A minibinder against the manganese transport regulator of Bacillota

Target sequence: MSPSLEDYLEAVLEIADEGGARTTDVAERLGVSKASVNQAMGILADHGLVERERYGPVFLTENGMALAQAVQRRHQTIKAFLMTVLGVDEEVAEKDACQIEHVISKDTMNRIIEYMERRQGE

Starting binder, 70 residues: SLPERRRRIAINRRQFLALRRMKLAALLGDEARVNAYFNAVDSKYPDGPGMDEFRADYDSLKAQLERARQ

Predicted complex (target, then binder):
């Protein structure tokens, strides 16, 4: 299954330090070509989520940071559910969380988040 | 300025990622990982923007860990 634009944005969040994210590092992380990364970064830039210097690294904007954080929170909530409620091993939970994010409805996701919030708050 | 904004975003990114990792480590009872994730950010950006809040979040999480062990 090919990465979504949200997967690219999350990869930038995971990689982009003060010097930004290099396209080669994003490509390696996602298992895609540099051409695919460049295309996705163009789309993200058109939406105001990243910015880049020509032939240079990719940086998150304020809006990109906000959206990347939301994607990461969702990913980590599913991972925590798999690990702490279902007892799934961390490495498997990481892979499964990524797959689950792409296939479940927003309603189901919200119910998982609500469940985890009640469990943490109790 | 652009360089200042990019630096602030980069520091916020490190704080955010560390806090998410610390919270998961805490749920698993792994205090050593909580401390390691915290120290990686605190040592790199001791006077960075948002560090007072980051330290407060860490202190709160450590208190929760202590209560959970009782």

The site on the regulator ran from an acidic region (E14, D17, E18, E51, E53, E62), past L13 and M65, to a helical surface around A80 and M83. The binder laid its first helix along it, with arginines facing the acids and nonpolar side chains covering much of the rest. All structures and binding effects here were computed, not measured. Each mutant was compared with its parent, the best design up to that point, and edit positions always refer to the binder.

1. The first mutant carried N to L at position 12, and predicted binding was essentially unaffected. N12 had only grazed target M65 and Q69, and leucine just brushed M65, apparently burying too little to matter. Binder L24 also lost contact with target K79. The parent was kept.

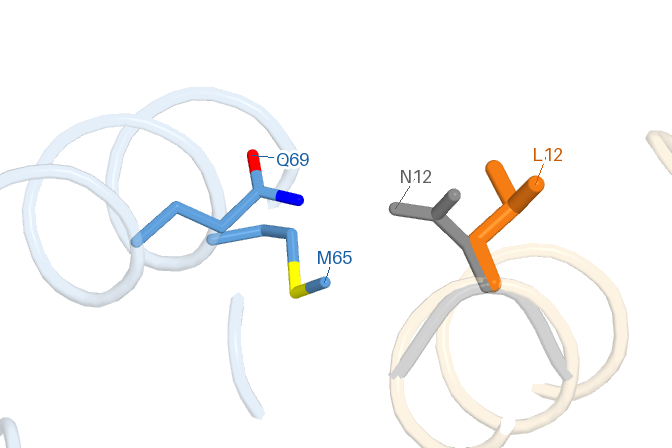
N to L at position 12, with the old side chain gray, the new one orange, and target M65 and Q69 blue. In every panel, a dashed line is a polar contact in that particular model; only those that persist from model to model count as bonds in the text.

2. For L to P at position 17, the prediction was a large loss of affinity. L17 had rested against target L13 and E14, whereas the mutant could not be placed reliably and was dropped. Proline lacks a backbone amide hydrogen and probably disrupted the main binding helix.

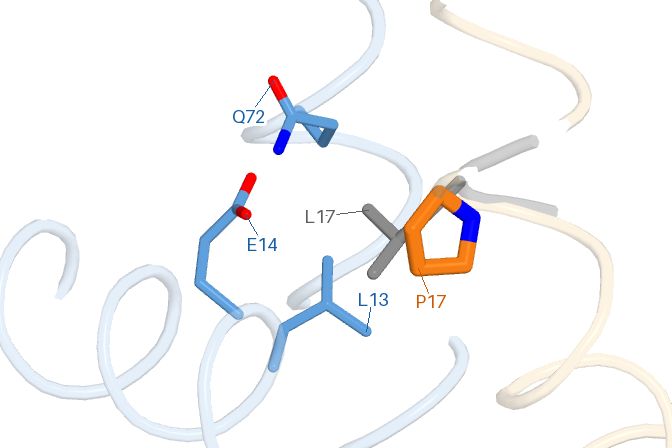
L to P at position 17, laid onto the parent's pose beside target L13, E14 and Q72.

3. F to T at position 16 meant a probable severe impairment. The ring had nestled among target L13, M65, Q69, Q72 and R73, a space that small, polar threonine presumably could not fill. No convincing complex emerged, and the parent stayed.

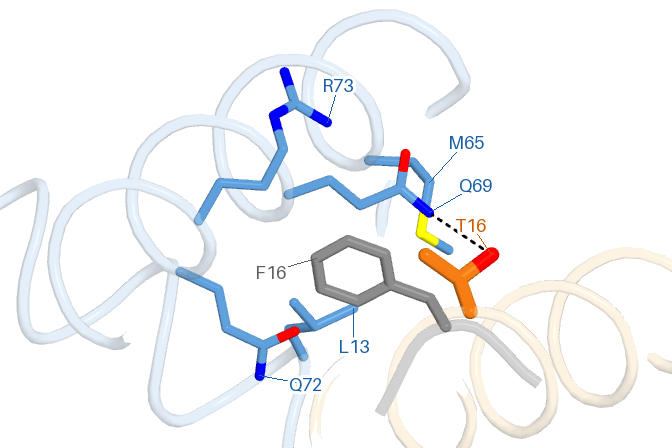
F to T at position 16, among target L13, M65, Q69, Q72 and R73.

4. With R to L at position 6 and L to N at position 27, affinity was expected to fall sharply. R6 had formed salt bridges with target E51 and E53 and leaned on F59, while L27 only skimmed target A80 and T84. The lost bridges seemed the likelier cause, but the edits came together and left no trustworthy pose. Neither was kept.

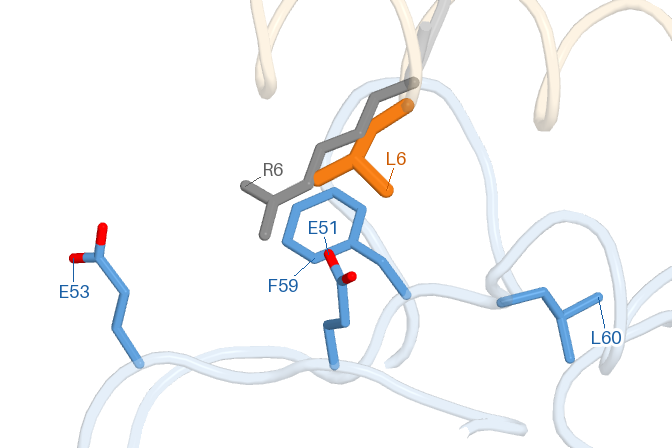
R to L at position 6, with target E51, E53, F59 and L60.

5. Next came R to V at position 6, which diminished predicted binding. Valine still met target F59 but could not pair with E51 or E53, suggesting that nonpolar contact alone did not replace arginine. The edit was discarded.

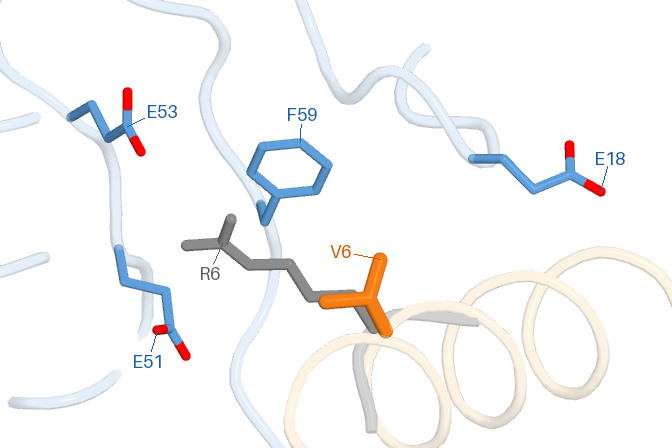
R to V at position 6, with target E18, E51, E53 and F59.

6. For L to W at position 2 with R to Q at position 6, the prediction was little change in affinity. L2 had hardly reached target E51, whereas tryptophan hydrogen-bonded to it and lay against target F59. Glutamine gave up the salt bridges but kept the F59 contact and hydrogen-bonded to the backbone of target L60. Binder L24 slipped off target M83. Gains and losses may have cancelled, and the parent remained.

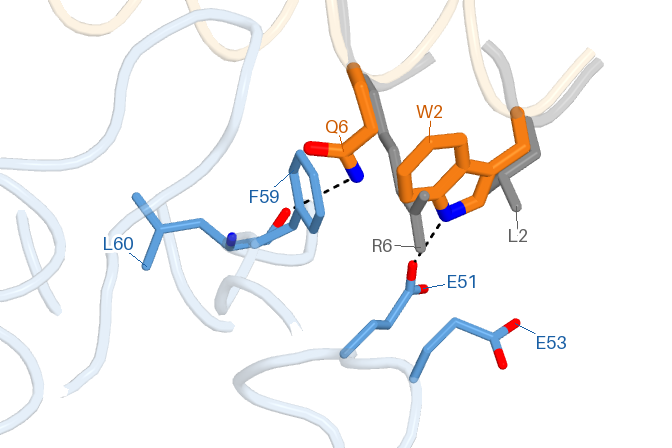
L to W at position 2 and R to Q at position 6, with target E51, E53, F59 and L60.

7. L to I at position 24 was a probable wash. Leucine had touched target K79, A80 and M83; isoleucine touched K79 and E90, while binder I9 picked up target L60. This looked like an even exchange of packing, and it was not adopted.

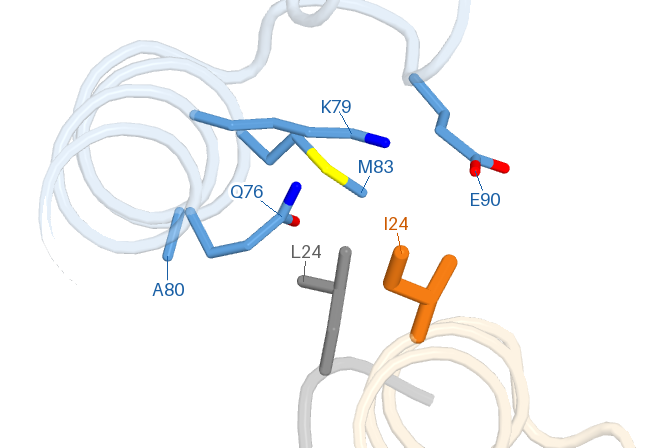
L to I at position 24, with target Q76, K79, A80, M83 and E90.

8. With Y to W at position 45, affinity was expected to fall. The tyrosine had reached from a loop to hydrogen-bond with target E18, but tryptophan found no stable partner, and binder L24 lost target K79. The hydroxyl probably suited that carboxylate better than the bulkier indole did. Tyrosine stayed.

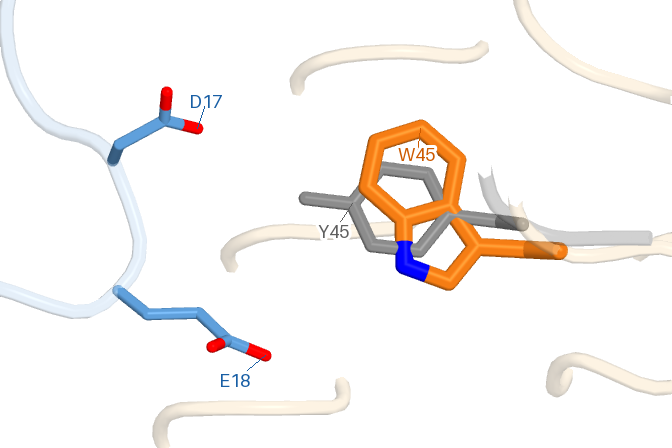
Y to W at position 45, with target D17 and E18.

9. This mutant carried I to L at position 9, which enhanced predicted binding. Isoleucine had contacted target T61, E62 and M65, and leucine kept only M65, so local packing did not explain the gain. Further along, binder N12 gained a hydrogen bond to target Q69, and binder R20 came near the like-charged target R73. The new bond or leucine's greater helix propensity may have helped. This became the parent.

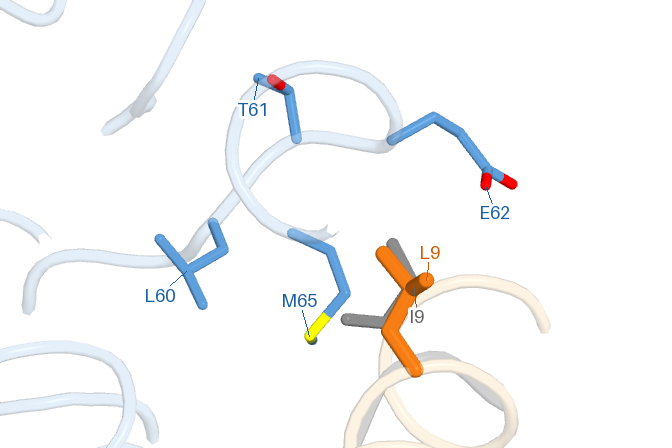
I to L at position 9, with target L60, T61, E62 and M65.

10. For R to Q at position 20, the prediction was a gain of affinity. Arginine had pressed against target R73, positive beside positive, whereas neutral glutamine settled on target Q76. Relief of that repulsion was the likely reason, and the edit was carried forward.

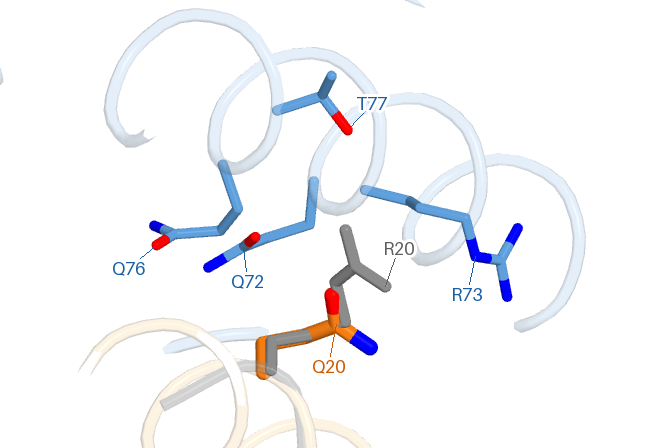
R to Q at position 20, with target Q72, R73, Q76 and T77.

11. I to V at position 11 came out as probably neutral. Although on the binding helix, neither side chain engaged the target consistently. Binder R33 regained its starting salt bridge with target E90, to no evident benefit, and the parent stood.

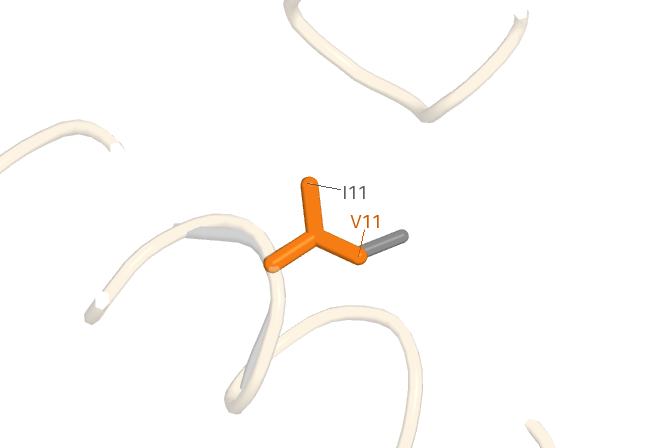
I to V at position 11, with no target residue close enough to draw.

12. With A to R at position 56, affinity was expected to hold steady. This third-helix position made no lasting target contact before or after, so the added charge apparently had nothing to pair with. Binder R13 lost its salt bridge to target D17 without obvious cost. The edit was left behind.

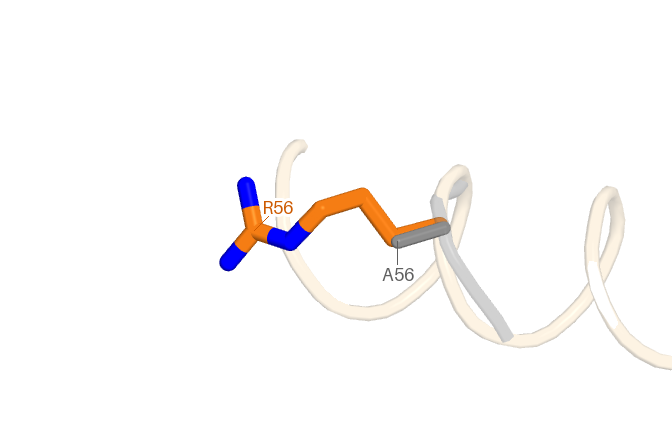
A to R at position 56, with no target residue near enough to show.

13. Here the edit was L to F at position 27, and modelled binding was diminished. In this parent, leucine lay against target T84 and Q120; phenylalanine kept both and added target R119. The contacts did not account for the loss, though the ring may have fitted awkwardly. Leucine was retained.

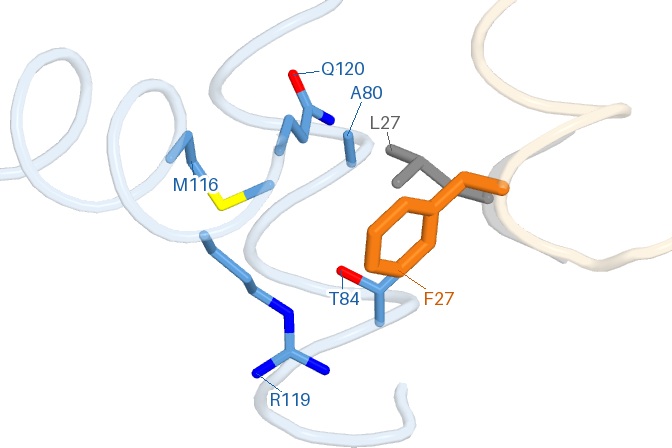
L to F at position 27, with target A80, T84, M116, R119 and Q120.

14. For R to E at position 6, the prediction was a steep loss of affinity. The parent's arginine bridged to target E51 and rested on F59, while the mutant had no dependable binding mode. Glutamate was presumably repelled by target E51 and E53, in keeping with the milder penalty for neutral valine earlier. The parent was unchanged.

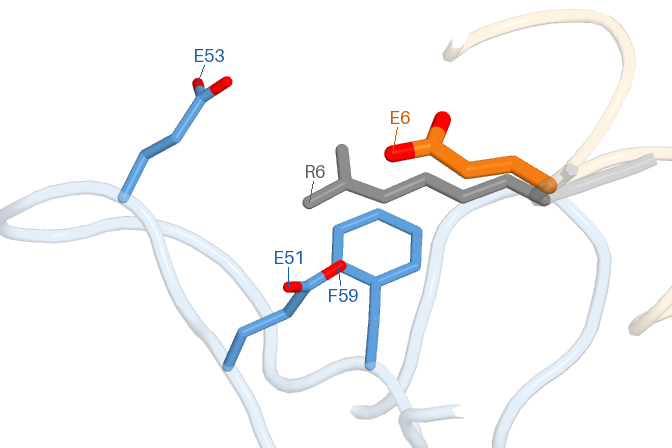
R to E at position 6, laid onto the parent's pose beside target E51, E53 and F59.

15. R to Y at position 8 with L to K at position 17 amounted to a probable major impairment. R8 had paired with target E62, and L17 had covered target L13. With no reliable complex, the blame could lie with the lost salt bridge, a charge placed on a nonpolar patch, or both. The pair was dropped.

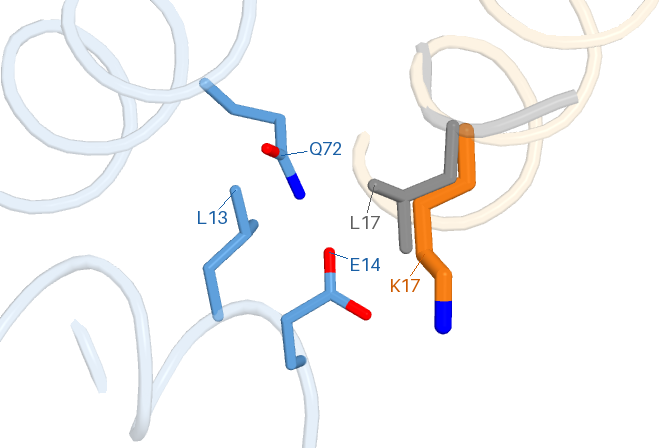
L to K at position 17, with target L13, E14 and Q72.

16. With R to N at position 21 and D to E at position 42, affinity was expected to rise. R21, originally paired with target E14, had no stable partner in this parent, whereas asparagine hydrogen-bonded to target Q76. Position 42, in the second helix, made no lasting contact either way. Binder L28 also recovered target M83, and binder R33 its bridge to target E90. Asparagine was the more plausible contributor, but neither edit was tested alone. Both were kept.

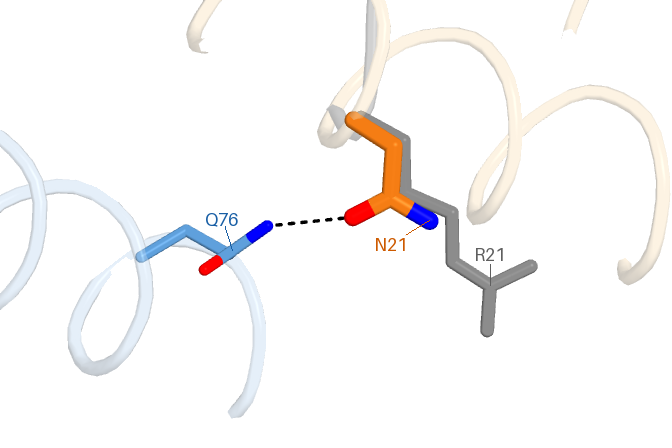
R to N at position 21, with target Q76.

That last mutant was the best overall and was predicted to bind far better than the start. It combined I to L at position 9, R to Q at position 20, R to N at position 21 and D to E at position 42.

Final binder: SLPERRRRLAINRRQFLALQNMKLAALLGDEARVNAYFNAVESKYPDGPGMDEFRADYDSLKAQLERARQ

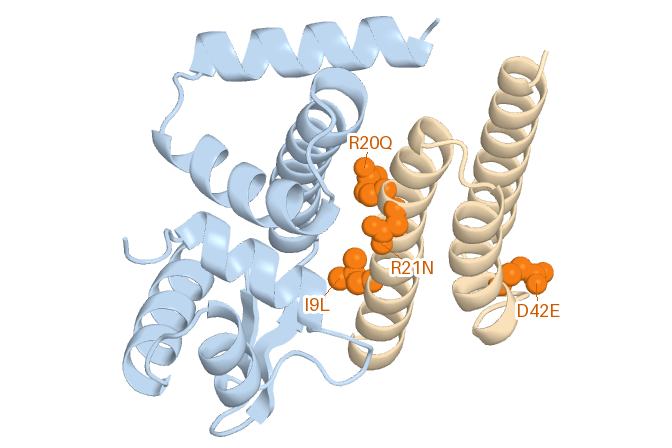
The final complex, with the target pale blue, the binder pale orange, and side chains that differ from the start as orange spheres.

The predictions favored a continuous helix whose charge followed the target's surface. Binder R5, R6 and R8 served target E51, E53 and E62, while binder R13 and R14 paired with target D17, R13 also gripping the nearby target backbone. Of these, only R6 was edited alone. Near target R73 and Q76, the preference shifted to neutral amides, at binder position 20 and probably 21. Packing came from an aromatic ring at binder position 16 and leucines at 9, 17, 24, 27 and 28, with isoleucine tolerated at 24. Binder Y45 added a hydrogen bond to target E18.

In the binder, the predictions argued against an acidic or small nonpolar residue at 6, a small polar one at 16, proline and possibly lysine at 17, positive charge at 20, and bulkier aromatic replacements at 27 or 45.